Editing a nanobody against a RecA-dependent nuclease

The starting design is a 115-residue nanobody that sits against helices and loops of its target, using all three CDR loops and part of its framework. The target is the recombination enhancement, RecA-dependent nuclease from Oxalobacteraceae, or possibly one domain of it. Every structure and binding effect described here is a computational prediction, not a measurement.

Target sequence: MKRSSTVAEKRHMQRVAEMGCIVCSHIYDHKDTPAQVHHVRVNHGWGRSSHFMTIPLCVEHHTGKTGVHSMGRDEFESLHGYSELRLLEIVQDKLGVN

Starting nanobody: QVQLVESGGGLVQAGGSLRLSCAASGFTRSILIMYWYRQAPGKEREWVAAINLNNGDAEYADSVKGRFTISRDNAKNTVYLQMNSLKPEDTAVYYCYVVRGEEYWGQGTQVTVSA

The two are predicted to dock like this:
Amino acid sequence: MKRSSTVAEKRHMQRVAEMGCIVCSHIYDHKDTPAQVHHVRVNHGWGRSSHFMTIPLCVEHHTGKTGVHSMGRDEFESLHGYSELRLLEIVQDKLGVN
Amino acid sequence: QVQLVESGGGLVQAGGSLRLSCAASGFTRSILIMYWYRQAPGKEREWVAAINLNNGDAEYADSVKGRFTISRDNAKNTVYLQMNSLKPEDTAVYYCYVVRGEEYWGQGTQVTVSA
């Protein structure tokens, strides 16, 4: 059976990026903020995570002062009210359900 | 209560095959993505494969591409991992994983591949 993971991975990553920042849109009601693709890590191992484990974050919420890379996971969740995993579920719901 | 139950592990010779199952129950909302992870002795848990349950799109870690196939039976809320051309390096406990409201891990099923 032929795998199609490369095409599906690229399509999924494109759809994620095209959503715009999920923090801006879902938490702060600001639509269409340009976003970068952030891989959410659920395990603490060395290895790549699935490309399905991705959320769109603008520069500010990705690497800026209020971003997950600058604040760390616990402080990011405390400030914005949502964890990376909660945002991931919201992204996956918007792209893949109903 | 939410459960993920893996089955199908066992002892097999190198070059052999096994088919793992992960049955999900108790979820109040549809599961979107199901993942397989594994953890070898003395190593950290690593991602193996994933499947989008809506459209069947699958993704694999490089170490298993061409040997493992993930598939689904949505009527049973079950995914399968067909493992072919098994190597001793595939020896691990295999876990299924879902994020739906919370993180859920199965109990794991042991796969042992002898030389």

Numbering runs sequentially along each chain, rather than by an antibody scheme. The binder's I33, Y35, W47, A50 and E59 gather around the target loop from S49 to M53. Binder Y37, E44, R45 and Y97 meet the target stretch from V42 to G45, while binder R29 and R100 form salt bridges with a target helix carrying E89 and D93. Each trial edits the best binder so far, called the baseline.

Trial 1 puts A58V and E59L into CDR2, and the change impairs predicted binding. E59 hydrogen bonds to target S50 and the backbone of target H51. Leucine rests against the same loop and removes a negative charge near target E9, but cannot make those bonds, while V58 only grazes the target. The lost bonds may outweigh the charge relief, and neither edit is kept.

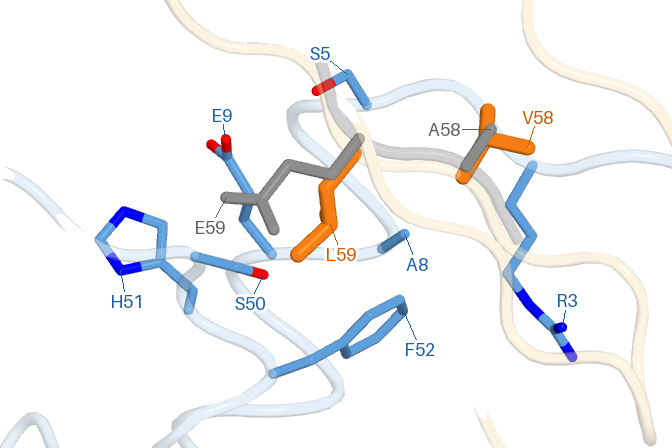
E59L and A58V near target S5, E9, S50, H51 and F52, with old side chains in gray, new ones in orange and target residues in blue. Throughout, dashed lines are the polar contacts of just the one model drawn; the description keeps to bonds found in a majority of the models.

Under R29K in CDR1, trial 2, predicted affinity goes up. Lysine keeps arginine's salt bridge to target E89, although it lies near the positive target R86. Elsewhere, binder E44 gains contact with target W46. These contacts do not clearly explain the improvement. K29 joins the baseline.

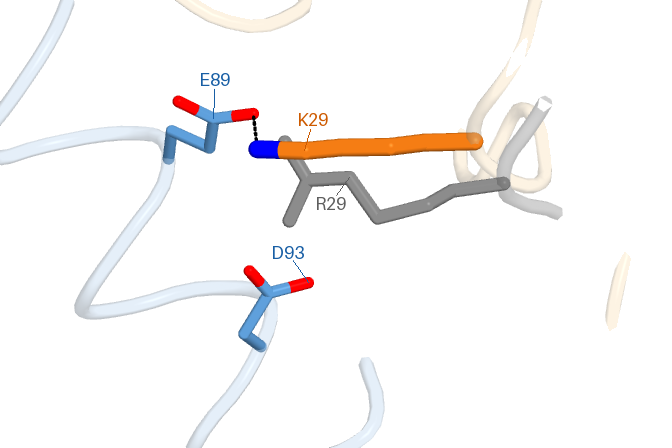
R29K beside target E89 and D93.

Trial 3, with L32S in CDR1 and E59D in CDR2, is modelled as an improved binder. Where leucine leaned on target Q92, serine hydrogen bonds to target N98 and the backbone of target V97, which binder N54 now bonds to as well. The shorter aspartate gives up a salt bridge that E59 makes to target R48 in the baseline, but keeps the loop hydrogen bonds and adds one to the side chain of target H51. A better polar fit at either site could be responsible. Both edits carry forward.

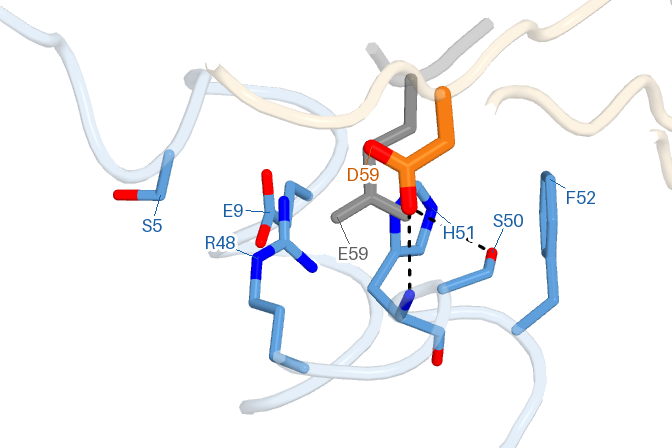
E59D among target E9, R48, S50, H51 and F52.

Swapped into the baseline in trial 4, A58T in CDR2 and Y97L in CDR3 boost predicted binding. Threonine brushes target S5, H51 and F52, where alanine had no lasting contact, and leucine touches target V42 more lightly than tyrosine did. Meanwhile, binder R45 gains backbone hydrogen bonds with target H44 and W46. The smaller leucine may let the framework settle against that loop, though the edits' effects cannot be separated. Both are kept.

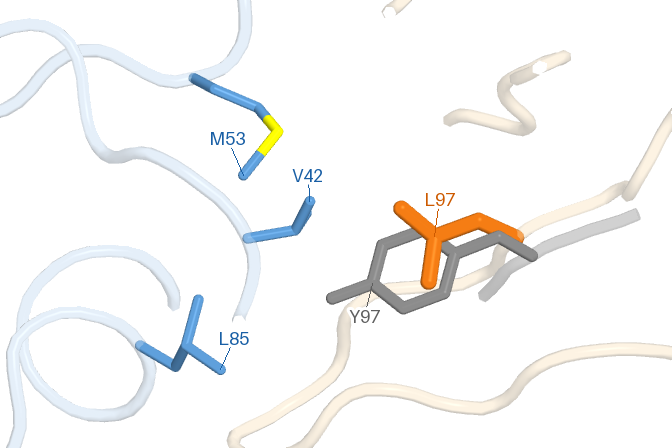
Y97L near target V42, M53 and L85.

In trial 5, under S32N in CDR1 and E102R in CDR3, computed affinity goes down. Asparagine trades serine's hydrogen bonds for others to target D93 and the backbone of target N98. Position 102 skims target L85 with either side chain. Binder K29 loses its salt bridge to target E89, which may contribute to the decline. The baseline stands.

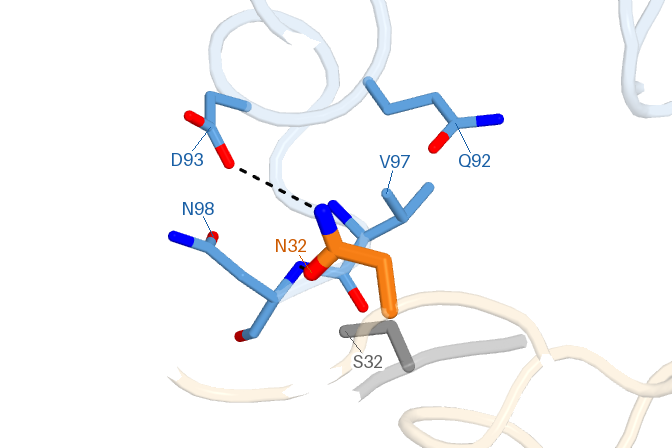
S32N with target Q92, D93, V97 and N98.

Trial 6 restores two starting residues through D59E and L97Y, giving a weaker predicted binder. Glutamate regains the salt bridge to target R48, and tyrosine presses against target V42 and M53, while binder Y35 loses contact with target F52. The larger side chains may gain their own contacts at the expense of the surrounding fit. D59 and L97 stay.

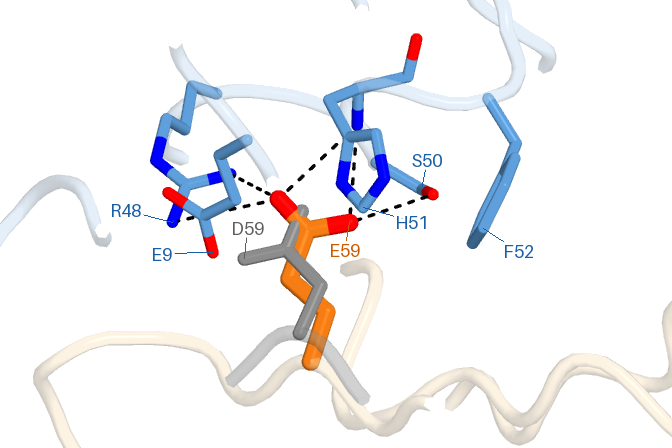
D59E among target E9, R48, S50, H51 and F52.

Trial 7 introduces D57N in CDR2 and V99S in CDR3, which severely impair predicted binding. Asparagine sits more firmly against target A8 and F52 than aspartate did. Serine, however, hardly reaches target L85, where valine supplied a nonpolar partner, and CDR1 loses contacts with target V97 and N98. Giving up that hydrophobic packing is a plausible cost. Both edits are dropped.

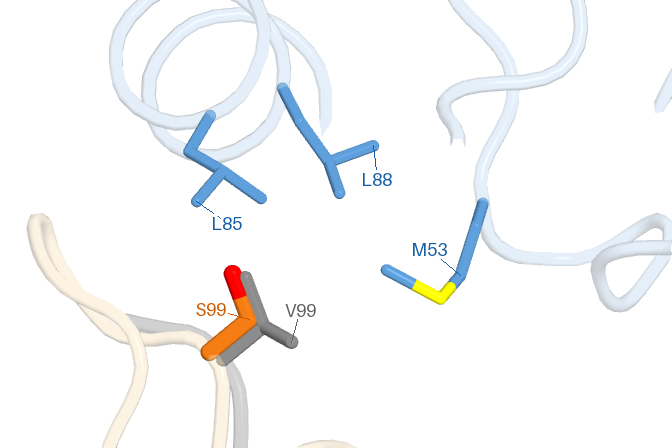
V99S near target M53, L85 and L88.

Under L97E alone, trial 8, predicted affinity falls sharply. Leucine only brushed target V42, and glutamate makes no stable contact. Its neighbours suffer too: binder Y37 leaves target V42, and binder R45 loses its backbone bonds to target H44 and W46. A charge is probably costly in this nonpolar corner, so even a lightly touching position can matter. L97 remains.

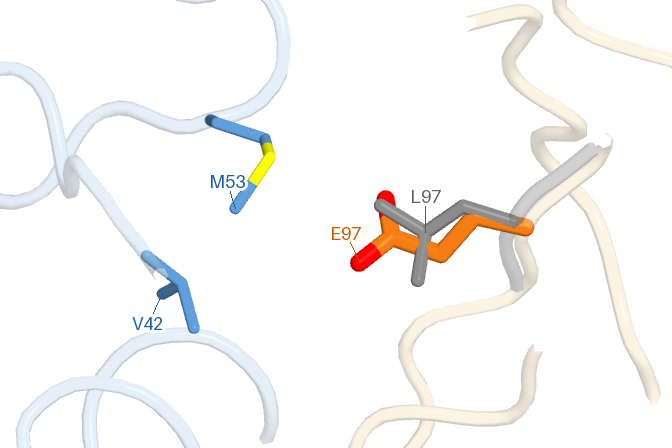
L97E beside target V42 and M53.

The trial 9 variant, S32A with Y35M in CDR1, is predicted to bind about as well as the baseline. Alanine still touches target V97 but lacks serine's hydrogen bonds. Methionine keeps tyrosine's contact with target M53 and gives up target S50 and F52. Nonpolar packing may compensate, including a new contact between binder V99 and target M53. Neither edit is adopted.

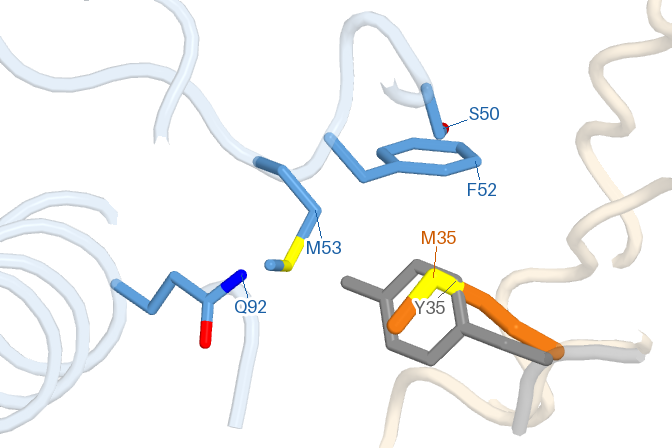
Y35M with target S50, F52, M53 and Q92.

Placed in CDR3 in trial 10, G101N leaves predicted binding essentially unchanged. Glycine lay loosely along the target helix, whereas the asparagine's backbone hydrogen bonds to target E89. Next door, binder R100 loses its salt bridge to target D93, so gain and loss may cancel. The baseline keeps glycine.

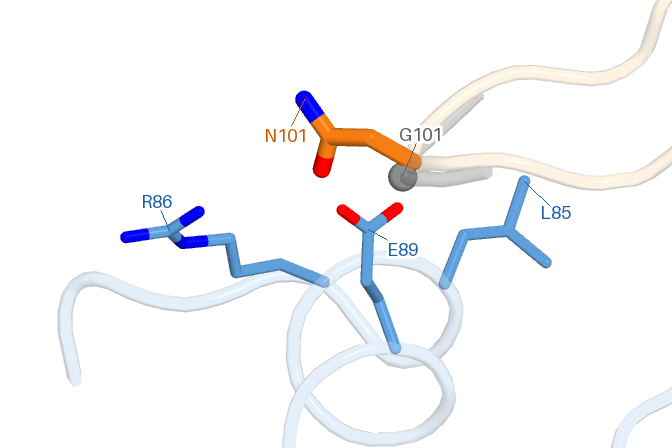
G101N beside target L85, R86 and E89.

With A50N in CDR2 and R100L in CDR3, trial 11, modelled affinity drops steeply. Asparagine exchanges alanine's packing against target F52 for a hydrogen bond to target S50, and binder D59 loses its own bond to that serine. Leucine cannot replace arginine's salt bridges to target E89 and D93. Either the disturbed loop or the missing positive charge could be to blame, and both edits are discarded.

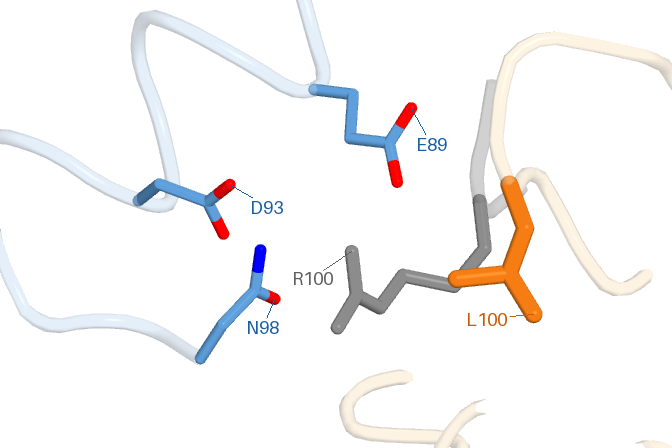
R100L near target E89, D93 and N98.

Trial 12, T58W in CDR2, yields a binder computed to be roughly equivalent to the baseline. Threonine made only glancing contacts, while tryptophan lies against target K2, S4 and S5. Packing on a possibly flexible chain end may be worth little, and binder S32 also loses its hydrogen bond to target N98. T58 stays.

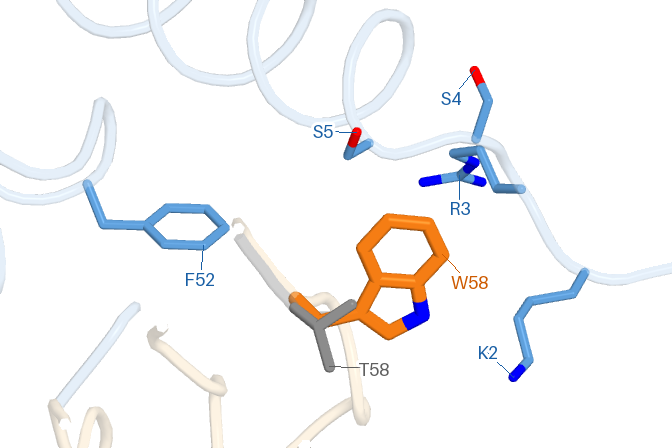
T58W with target K2, R3, S4, S5 and F52.

Swapped into CDR2 in trial 13, N52W weakens predicted binding. Asparagine rested on target F52, and tryptophan extends that contact to target H12, Q92 and L95. But binder S32 loses its hold on target V97 and N98, suggesting that the bulky ring disrupts a neighbouring interaction worth more than it adds. The edit is set aside.

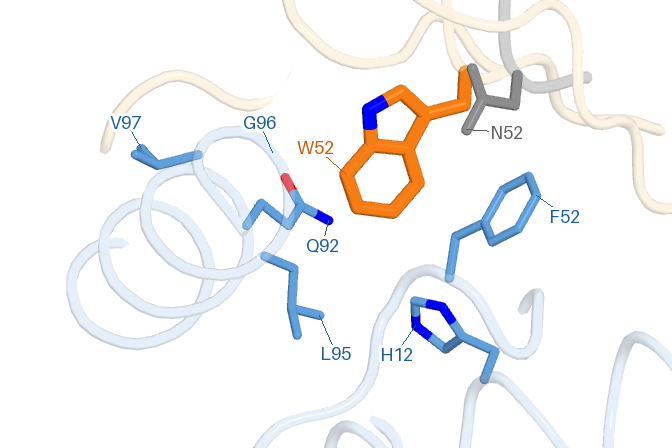
N52W among target H12, F52, Q92, L95 and V97.

Under trial 14's CDR1 edits, S32E and Y35F, expected affinity goes far down. Glutamate abandons serine's bonds to target V97 and N98 and puts a negative charge near target D93. Phenylalanine retains contact with target S50 and M53 but not F52. Since trial 9 tolerated similar lost contacts, charge repulsion is a reasonable suspect, though it is not tested alone. The baseline is unchanged.

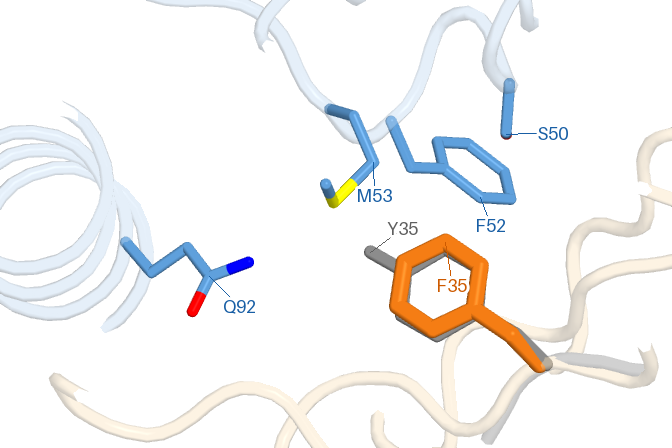
Y35F with target S50, F52, M53 and Q92.

Trial 15 combines I33T in CDR1 with R100K in CDR3 and is modelled as a poorer binder. Threonine keeps isoleucine's contact with target F52 but loses target V97. Lysine still pairs with target D93, yet no longer forms a salt bridge with target E89. Arginine's broad charged tip may span these acids better, and the lost packing could also matter. Neither edit is kept.

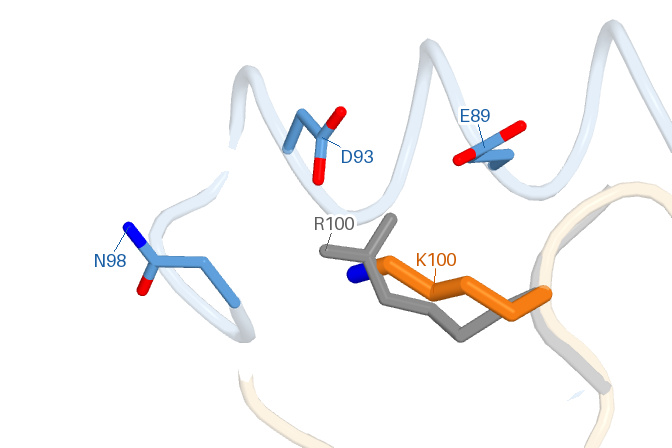
R100K near target E89, D93 and N98.

In trial 16, Y35N in CDR1 and A50S in CDR2 greatly reduce predicted binding. Tyrosine covered target S50, F52 and M53, and alanine sat against target F52. Their small polar replacements make only faint contact with that loop, and probably leave its hydrophobic side chains poorly covered. Both are rejected.

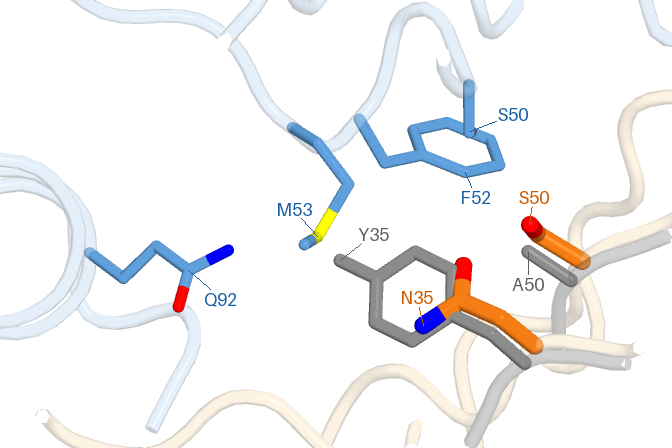
Y35N and A50S facing target S50, F52, M53 and Q92.

Under I33V in CDR1 and D59Q in CDR2, trial 17, computed affinity falls a long way. The shorter valine reaches target F52 but no longer target V97, and binder S32 loses its hydrogen bonds too. Glutamine removes the like charge near target E9 but lacks aspartate's bond to the target H51 side chain. These modest chemical changes appear to loosen two separate patches, and neither carries forward.

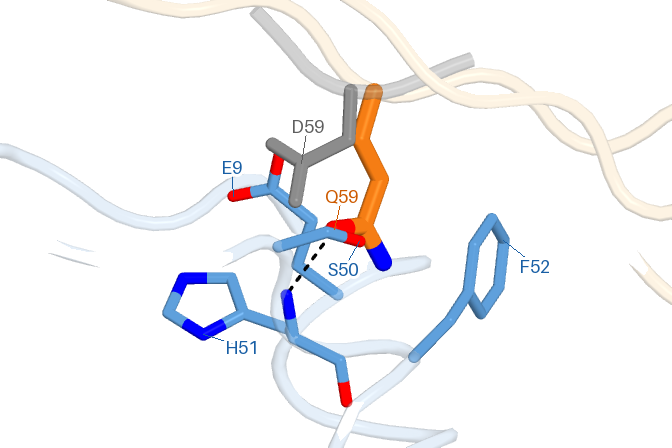
D59Q among target E9, S50, H51 and F52.

Trial 18, pairing G101N with E102W in CDR3, gives a much weaker predicted binder. Both positions previously grazed target L85. Now the nanobody shifts on the target, with the N101 backbone bonding to target Q92 and tryptophan just brushing it. Binder I33 and E44 lose target V97 and H44 respectively, and binder R100 loses its salt bridge to target E89. G101N alone was neutral, which points to the tryptophan or the combination. The baseline holds.

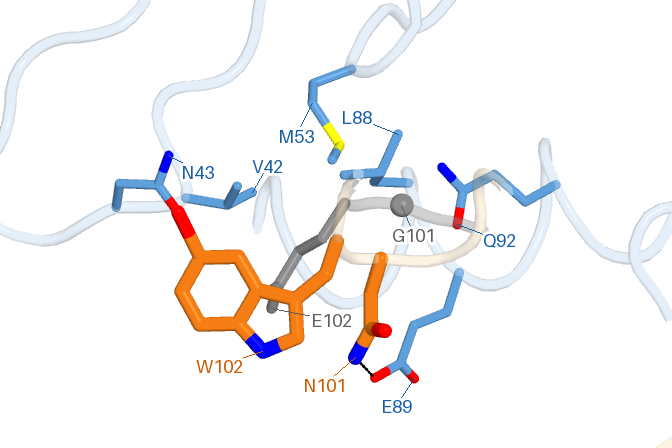
G101N and E102W near target V42, M53, L88, E89 and Q92, with the old binder laid onto the new pose.

The best design overall comes from trial 4 and carries R29K, L32S, A58T, E59D and Y97L. It is predicted to bind far better than the start, with a confidently modelled interface.

Final nanobody: QVQLVESGGGLVQAGGSLRLSCAASGFTKSISIMYWYRQAPGKEREWVAAINLNNGDTDYADSVKGRFTISRDNAKNTVYLQMNSLKPEDTAVYYCLVVRGEEYWGQGTQVTVSA

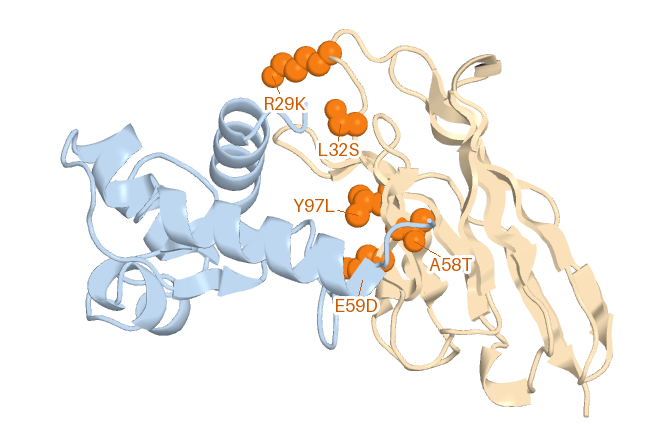
The whole final complex, with the target in pale blue, the binder in pale orange and side chains that differ from the start as orange spheres.

For this target, the predictions favor a largely nonpolar centre edged with short polar side chains. Binder I33, Y35 and A50 cover the loop around target F52, binder V99 meets target L85, and an uncharged leucine at binder position 97 accompanies the framework's backbone bonds to target H44 and W46. At the edges, they favor aspartate at 59 for target S50 and H51, a small residue such as serine at 32 for target V97 and N98, and lysine at 29 and arginine at 100 for the target's acidic helix. Many of these preferences come from paired edits, so individual contributions remain uncertain.

The predictions argue most directly against glutamate at binder position 97 and tryptophan at 52. Paired edits also caution against an acid at 32, small polar replacements at 33, 35, 50 or 99, and a bulky ring at 102. Extra contact from a larger side chain brings no predicted benefit here when neighbouring residues lose their own hold on the target.